Side-chain changes in an antibody Fv against UPF0178 protein skT53_11550

The surface this antibody covers on skT53_11550, a UPF0178 protein from Effusibacillus, takes in one face of a helix and the strands and loops beside it. It mixes aromatic and aliphatic side chains with polar and charged ones. The heavy chain sits mainly over the helix, and the light chain over the strands and loops.

Target sequence: MYIITIWVDADGCPRRVVETAKRLAAENQVRCWTVSNFHHQIEGEFHITVDDTSQSADLYILNRCQLGDLVITQDIGLAALVLGKKCRALGIYGQEYREDTIDLILEMREGAAKHRRAGGRTKGPKRRTEADDAAFETALDHILKNG

Starting Fv: VH: EVQLQESGPSLVKPSQTLSLTCSVTGDSISNKEYSWIRKFPGNKLEYMGYIFGERVTAYHPSLKSRISITRDTSKNQYYLQLNSVTTEDTATYYCASKQLKVWGAGTTVTVSS VL: DIVLTQSPATLSVTPGDSVSLSCRASQSILRILHWYQQKSHESPRLLIKYVSQRMSGIPSRFSGSGSGTDFTLSINSVETEDFGMYFCQQDYNPFWTFGGGTKLEIK

Structure prediction before any mutation:
């Protein structure tokens, strides 16, 4: 089944990810919406700026996405919710989230959060590289061409 | 099941302000998009505009100077205000959920002196 | 502004006939095209979204096809409850536009 709409959670995505998503969507004749809080520096006819709350962009996407859509986000919680709506979810490193593994990923995140609240430390996020941008582009291109 | 019901006057005089209420049941309106649509005599539909949250609105260009769409989440209601009406604003007015594409029952408003 | 042109304006048919309703967009809207039915004194009811996705409770005799600028709603073996108005609608951008409608009426 072809992708109907790409939803980009722009607050959680590097500029290069957003630009790549818009370009590949155009090349494949797929609609691409970018959604941000707080007037993100993304312009265009297909951009939605929502109320300046920490969850408004995620909620907008969740309310709008449907079967056949792809959501690009680094928010694992949003990814899990959209998978439950039979959308696909792609991370900023080119990882496609799956229903069969997402619960484990969420459990690992909760365990890390609980450990930090108890005063422990967890490993921080890695710096993004050009190889990460390439992996994202390759994964998205494959999804758009193979459905 | 989400249900929408429009309410307001059925007769408004020219130059007055038309004010309509959309009451929503079966879902919270917080984080949802709602629209106003009108159907003229002769079955032509016109999308008047929509609102999401408090600040994200869009209006039909021909109505932009005299339309306002607002909401009250504590009452789970949306509102239409159309200023300076003329007989050409006579129509059946609907509210609708943008995501679900579910429409209210509609309310007919006649603008006449 | 994305203009949707529906044809014909009126279809007069006998129950049991099969019909096709046309909707043409002034620019490509990909597959972001929806179909509504409106019977007398009722609100519009969504039949099909995104060209071909039938809504729950809509009989299988309704089907949709098309992409880009040309779209069709087909009704196989029209039943008496199918008479009424049919509208196409696009939300390719967030500002909806509607076709002028096709009236399906008994011959």
């Amino acid at each position: 089944m072809y992708i109907i709409t790409i939803w980009v959670d722009a607050d959680g995505c590097p500029r290069r990810v957003v630009e790549t998503a818009k370009r590949l969507a155009a090349e494949n004749q797929v609609r691409c919406w970018t959604v941000s809080n707080f007037h993100h520096q993304i312009e265009g006819e297909f951009h939605i700026t929502v109320d300046d709350t920490s969850q408004s962009a995620d909620l907008y996407i969740l309310n709008r996405c449907q079967l056949g859509d792809l959501v690009i986000t680094q928010d694992i919680g949003l990814a899990a919710l959209v998978l439950g709506k039979k959308c696909r979810a792609l991370g900023i490193y080119g990882q496609e989230y799956r229903e069969d593994t997402i619960d484990l990923i969420l459990e690992m995140r909760e365990g890390a959060a609980k450990h930090r609240r108890a005063g422990g430390r967890t490993k921080g996020p890695k710096r993004r590289t050009e190889a990460d941008d390439a992996a994202f582009e390759t994964a998205l291109d494959h999804i758009l061409k193979n459905g | 099941e989400v249900q929408l019901q429009e309410s307001g006057p059925s007769l408004v005089k020219p130059s007055q302000t038309l004010s309509l209420t959309c009451s929503v049941t079966g879902d919270s309106i917080s984080n949802k998009e709602y629209s106003w649509i009108r159907k003229f005599p002769g079955n032509k539909l016109e999308y008047m505009g929509y609102i999401f949250g408090e600040r994200v609105t869009a209006y039909h260009p021909s109505l932009k100077s005299r339309i306002s769409i607002t909401r009250d989440t504590s009452k789970n209601q949306y509102y239409l205000q159309l200023n300076s009406v003329t007989t050409e604003d006579t129509a059946t007015y609907y509210c609708a959920s943008k995501q679900l594409k579910v429409w209210g029952a509609g309310t007919t408003v006649t603008v006449s002196s | 502004d994305i203009v949707l042109t529906q044809s014909p304006a009126t279809l007069s048919v006998t129950p049991g006939d099969s019909v096709s309703l046309s909707c043409r967009a002034s620019q490509s809207i990909l597959r972001i095209l929806h179909w509504y039915q409106q019977k007398s004194h009722e609100s519009p009811r969504l039949l099909i979204k995104y060209v071909s996705q039938r809504m729950s409770g809509i009989p299988s005799r309704f089907s949709g096809s098309g992409s880009g600028t040309d779209f069709t709603l087909s009704i196989n073996s029209v039943e008496t409850e199918d008479f009424g108005m049919y509208f196409c609608q696009q939300d390719y951008n967030p500002f909806w536009t509607f076709g002028g409608g096709t009236k399906l009426e008994i011959k």

All structures and effects on binding here are computed, not measured. Numbering runs sequentially along each chain and follows no antibody scheme. Binder residues are labelled heavy or light, and all others belong to the target.

1. The variant with heavy Phe52 to Ile, heavy Glu54 to Arg, heavy Arg55 to Pro and light Ile32 to Thr has lower predicted affinity than the starting Fv, which remains the running best. Originally, heavy Phe52 in CDR-H2 lies against target Val50 and Tyr60, heavy Glu54 and Arg55 graze target Asp51, and light Ile32 rests on target Arg31. The model cannot place the variant reliably, so there are no new contacts to compare. Reduced nonpolar packing or a loop distorted by proline could be responsible, but no single change can be blamed.

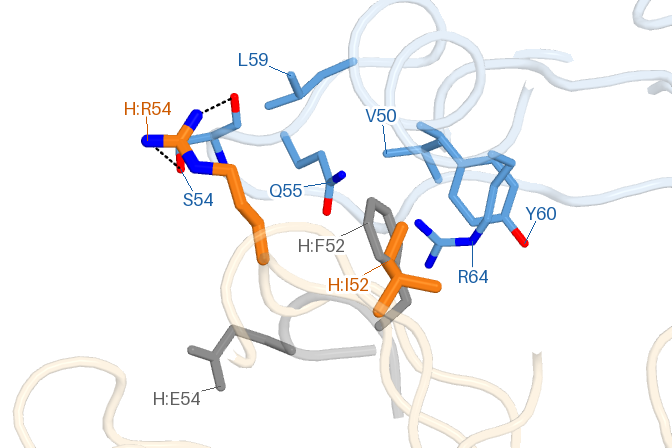
Heavy Phe52 to Ile and heavy Glu54 to Arg near target Val50, Leu59 and Tyr60, with old side chains gray, new ones orange and target residues blue. Here and below, any dashes link polar atoms that lie close in one sampled model; only those that persist from model to model count as bonds in the text.

2. Given heavy Ala58 to Ile and heavy Lys98 to Gln, the model expects improved binding, and both changes carry forward. Neither position touches the target steadily before or after, and light Lys49 loses its hydrogen bond to target Gln66, so the contacts do not explain the gain. One possibility is that a less positive CDR-H3 sits more comfortably near target Arg64.

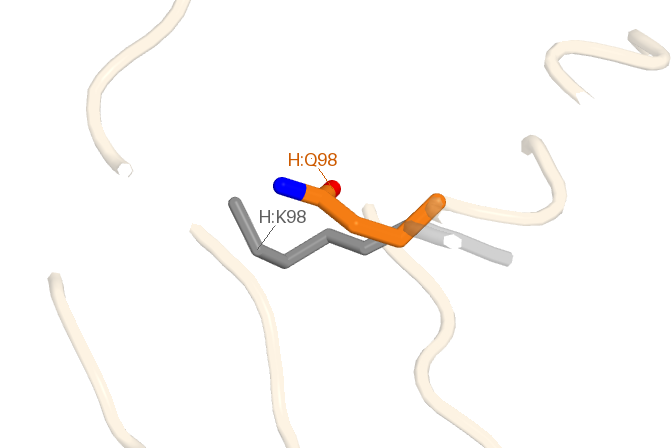
Heavy Lys98 to Gln, with no target residue near enough to draw.

3. Changing light Asn93 to Leu hurts predicted binding, so the asparagine stays. In CDR-L3 it only brushes target Trp33, Glu45 and Phe46, whereas leucine settles against Glu45 and Phe46. The added contact may come at a price, since a nonpolar side chain can screen a carboxylate from water without offering a hydrogen bond in return.

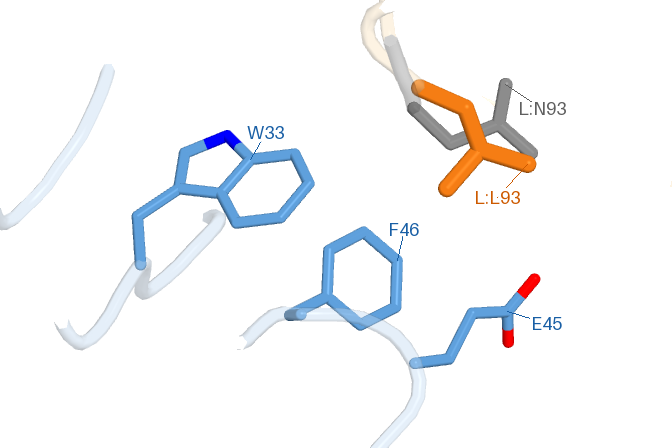
Light Asn93 to Leu beside target Trp33, Glu45 and Phe46.

4. If light Pro94 is changed to Leu, the Fv is predicted to bind far more strongly, and this design becomes the running best. Both residues sit against target Trp33. Leucine may cover the indole ring better, or removing proline may let CDR-L3 relax. Elsewhere, light Lys49 regains its hydrogen bond to target Gln66, while heavy Glu33 loses its hydrogen bond and packing with target Tyr60, so the effect may be more than local.

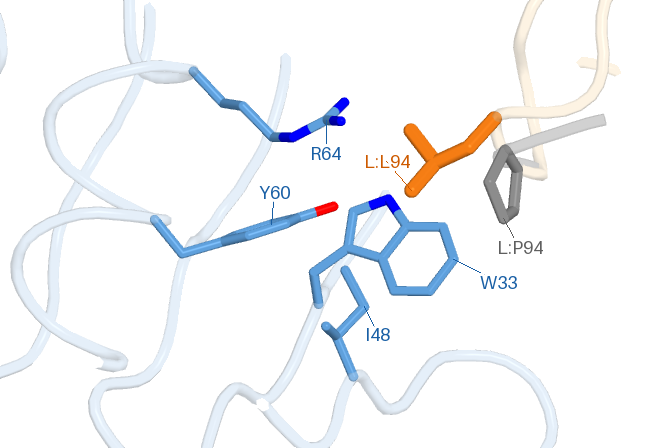
Light Pro94 to Leu with target Trp33, Ile48, Tyr60 and Arg64.

5. According to the prediction, combining heavy Glu33 to Gly, heavy Lys101 to Asp, light Met55 to Leu and light Phe95 to His makes the binder better at holding the target. All four are kept. Heavy Glu33 in CDR-H1 gives up a salt bridge to target Arg64, and the glycine just reaches target Asn63. The other three positions have no stable target contact in either form.

Meanwhile, heavy Tyr50 comes to rest on target Tyr60, heavy Gln99 gains a hydrogen bond to the backbone of target Asn63, and light Asn93 closes up to target Glu45. Glycine may make room for its neighbours, though the credit belongs to the whole set.

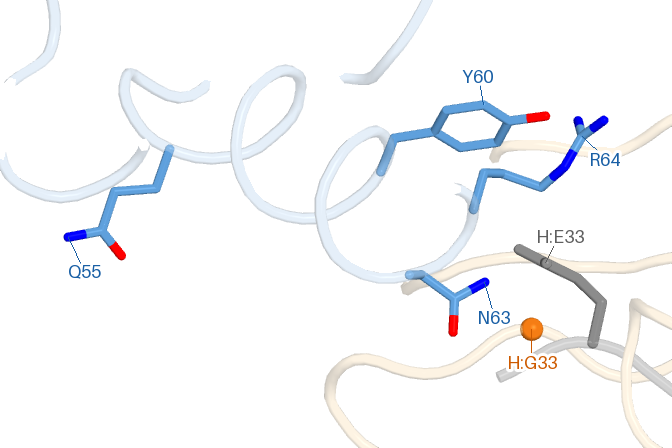
Heavy Glu33 to Gly facing target Tyr60, Asn63 and Arg64.

6. With light Tyr92 to Phe and light Leu94 to Phe, modelled affinity is lower than for the running best. Light Phe92 preserves the tyrosine's packing against target Arg31 and Phe46, along with its backbone hydrogen bond to that arginine. Light Phe94 extends beyond target Trp33 to Glu45 and Ile48, but light Asn93 comes off target Glu45 and heavy Gln99 comes off target Arg64. The larger ring may crowd the site, although the missing hydroxyl could also matter.

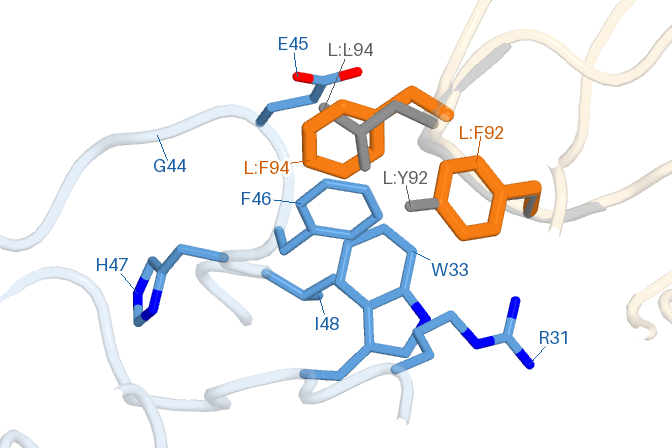
Light Leu94 to Phe and light Tyr92 to Phe among target Arg31, Trp33, Glu45, Phe46 and Ile48.

7. Given light Tyr50 to His and light Tyr92 to Asp, the model expects greatly diminished binding. In the running best, light Tyr50 in CDR-L2 covers target Ile4 and Gln66, and light Tyr92 covers target Arg31 and Phe46. No dependable arrangement emerges for the variant. Aspartate might look like a partner for arginine, but it cannot supply a ring's broad surface, which plausibly accounts for part of the loss.

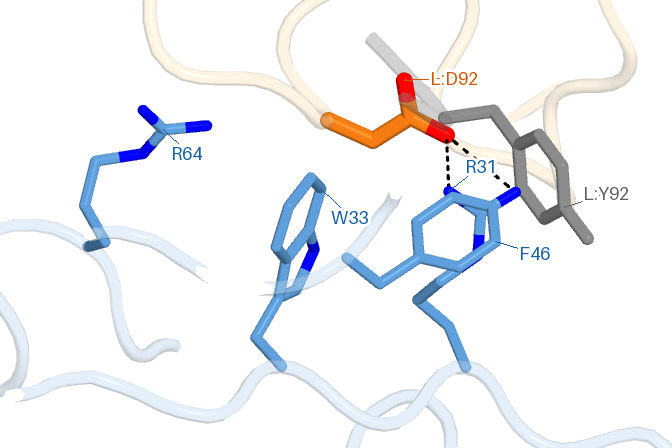
Light Tyr92 to Asp near target Arg31, Trp33 and Phe46.

8. Evaluated together, heavy Gly33 to Pro, heavy Phe52 to Thr, heavy Gln99 to Ala and light Tyr92 to Phe hurt computed binding. Heavy Phe52 spans target Leu59, Tyr60 and Asn63, while threonine holds only Tyr60. Heavy Ala99 loses the glutamine's contacts with target Asn63 and Arg64, heavy Pro33 makes no lasting contact, and light Phe92 keeps the tyrosine's partners.

Heavy Asn31 gains a backbone hydrogen bond to target Asn63, but heavy Gln98 loses the bond it makes there in the running best, and heavy Tyr50 stops packing against target Tyr60. Thinner coverage of the helix is a likely cause.

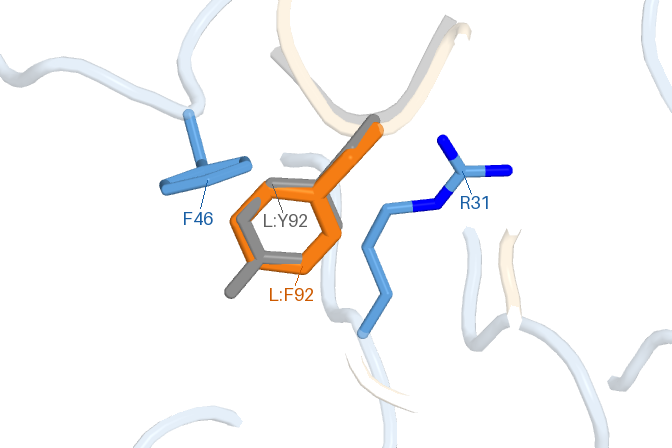
Light Tyr92 to Phe beside target Arg31 and Phe46.

9. If heavy Arg55 is changed to Gly, the Fv is expected to bind less strongly. Either residue only skims target Asp51, and packing against target Arg64 passes from heavy Gln99 to heavy Gln98. These contacts explain little. Arginine may offer longer-range attraction to the aspartate, or glycine may leave CDR-H2 too flexible.

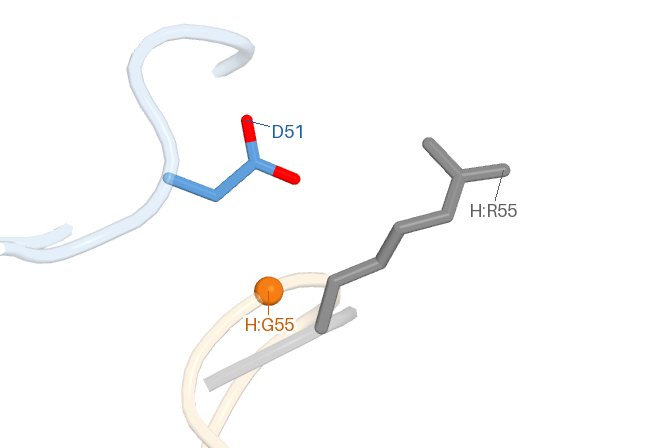
Heavy Arg55 to Gly near target Asp51.

10. According to the prediction, heavy Phe52 to Val makes the binder worse at holding the target. Valine still meets target Leu59, Tyr60 and Asn63, but the surroundings rearrange. Heavy Asn31 and Gly33 gain backbone hydrogen bonds to target Asn63, and light Asp91 gains a salt bridge to target Arg64. In exchange, heavy Gln98 and Gln99 lose their bonds to Asn63, and heavy Gln99 leaves Arg64. The ring seems to fill this space in a way that a small branched side chain cannot.

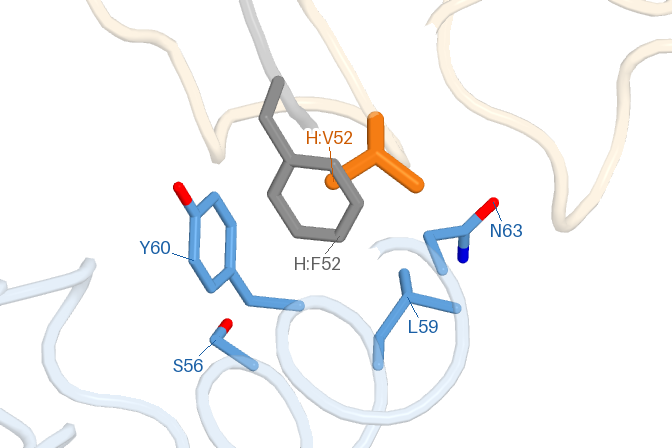
Heavy Phe52 to Val with target Ser56, Leu59, Tyr60 and Asn63.

11. The variant carrying heavy Gln99 to Leu and light Leu30 to Phe has lower predicted affinity than the running best. Heavy Leu99 has no amide to bond with the backbone of target Asn63, and it scarcely reaches that residue or Arg64. Heavy Tyr50 also loses a hydrogen bond to target Tyr60. In CDR-L1, light Phe30 lies on target Gln29, Val30 and Arg31 just as leucine does, so the heavy change is the likelier cause.

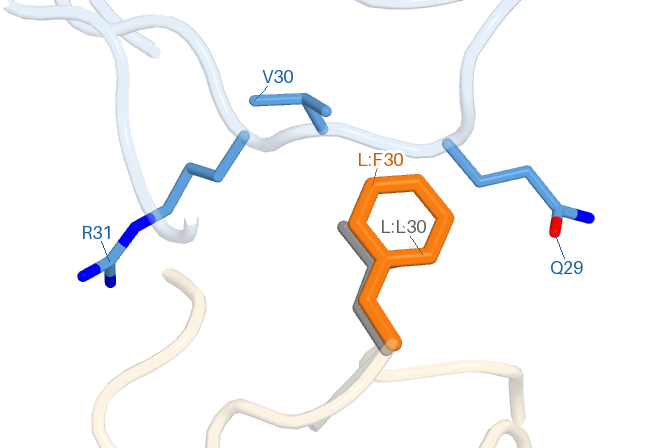
Light Leu30 to Phe alongside target Gln29, Val30 and Arg31.

12. Given heavy Tyr34 to Trp and heavy Asp101 to Glu, the model expects essentially unaltered binding, and neither change is kept. Neither position engages the target consistently before or after. Heavy Gln99 moves its hydrogen bond from the backbone of target Asn63 to target Arg64, perhaps an even trade.

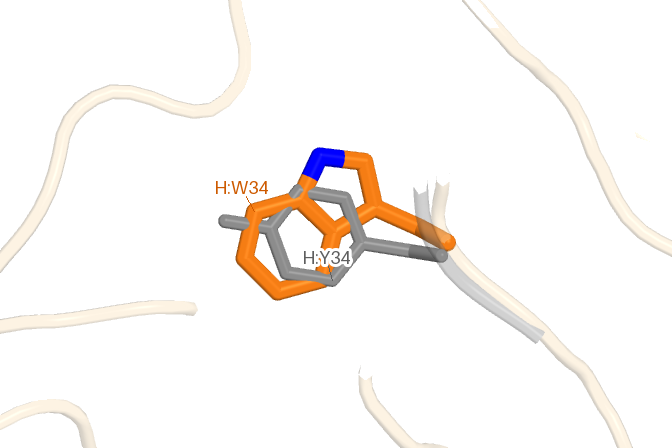
Heavy Tyr34 to Trp, with no target residue within drawing range.

13. The combination of heavy Tyr50 to Ile, heavy Gln99 to Phe, light Ile32 to Gln and light Tyr92 to Val hurts predicted binding severely. The heavy changes remove side chains that hydrogen bond to target Tyr60 and Asn63, while the light changes replace side chains packed around target Arg31. The variant's placement is uncertain, so its contacts are unknown. Disturbing both halves of the interface at once may explain the size of the drop.

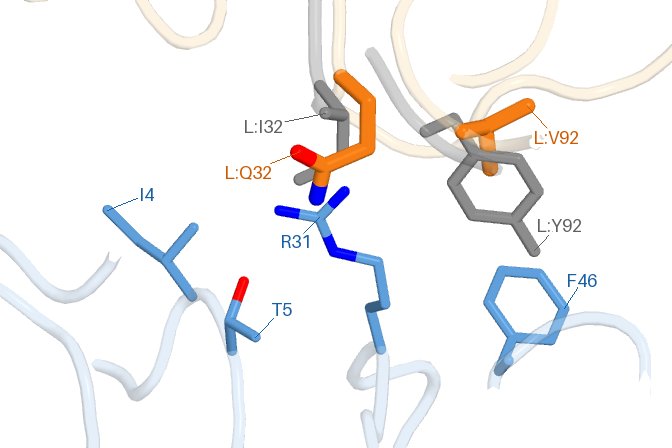
Light Tyr92 to Val and light Ile32 to Gln, overlaid on the running best's pose, near target Ile4, Thr5, Arg31 and Phe46.

14. If light Tyr50 is changed to Arg, the Fv is predicted to bind about as strongly, and the tyrosine stays. Arginine retains the packing against target Ile4 and Gln66, adding a hydrogen bond to the backbone of target Leu67 and a salt bridge to target Asp69. However, it brings positive charge close to target Arg31, and heavy Gln99 slips off target Arg64. The gains and costs appear to cancel.

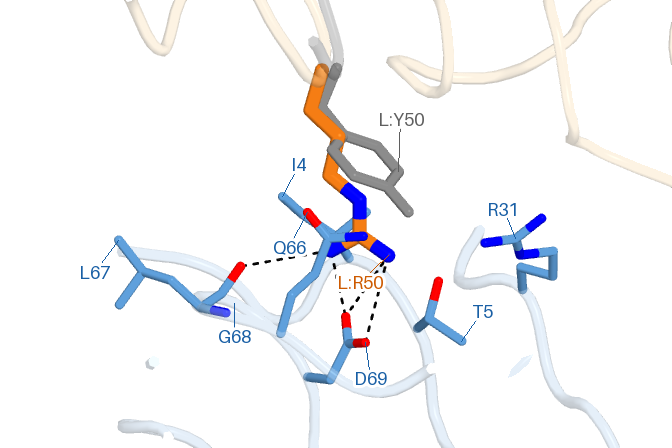
Light Tyr50 to Arg among target Ile4, Arg31, Gln66, Leu67 and Asp69.

The overall best is design 5, whose predicted binding is far better than that of the starting Fv. It carries heavy Glu33 to Gly, Ala58 to Ile, Lys98 to Gln and Lys101 to Asp, plus light Met55 to Leu, Pro94 to Leu and Phe95 to His. Its interface is modelled with confidence.

Final Fv: VH: EVQLQESGPSLVKPSQTLSLTCSVTGDSISNKGYSWIRKFPGNKLEYMGYIFGERVTIYHPSLKSRISITRDTSKNQYYLQLNSVTTEDTATYYCASQQLDVWGAGTTVTVSS VL: DIVLTQSPATLSVTPGDSVSLSCRASQSILRILHWYQQKSHESPRLLIKYVSQRLSGIPSRFSGSGSGTDFTLSINSVETEDFGMYFCQQDYNLHWTFGGGTKLEIK

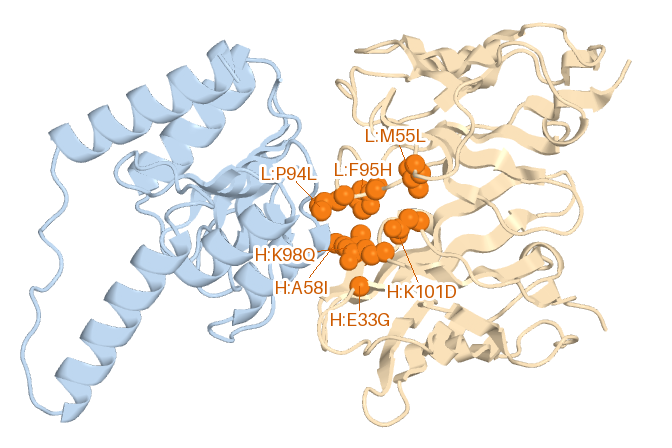
The whole final complex, with the target pale blue, the binder pale orange and side chains that differ from the start as orange spheres.

On the target helix, the predictions favor aromatic packing backed by neutral hydrogen bonding. The clearest case is heavy Phe52 across target Leu59, Tyr60 and Asn63. Beside it, heavy Tyr50 engages target Tyr60, heavy Gln98 and Gln99 bond to target Asn63, and heavy Gln99 also rests on target Arg64, though these positions are only changed in combinations.

Over the strands and loops, they favor light Leu94 on target Trp33, the change behind the largest gain, and polar light Asn93 next to target Glu45. Light Leu30, Ile32 and Tyr92 give target Arg31 nonpolar surfaces to lie against while the CDR-L3 backbone hydrogen bonds to it. Light position 50 accepts either tyrosine or arginine.

The predictions argue against a smaller side chain at heavy 52, glycine at heavy 55 and leucine at light 93. Combined changes also caution against nonpolar residues at heavy 99, replacing light Tyr92, and phenylalanine at light 94. Extra packing or a new salt bridge does not by itself improve predicted binding here, so check what each change displaces.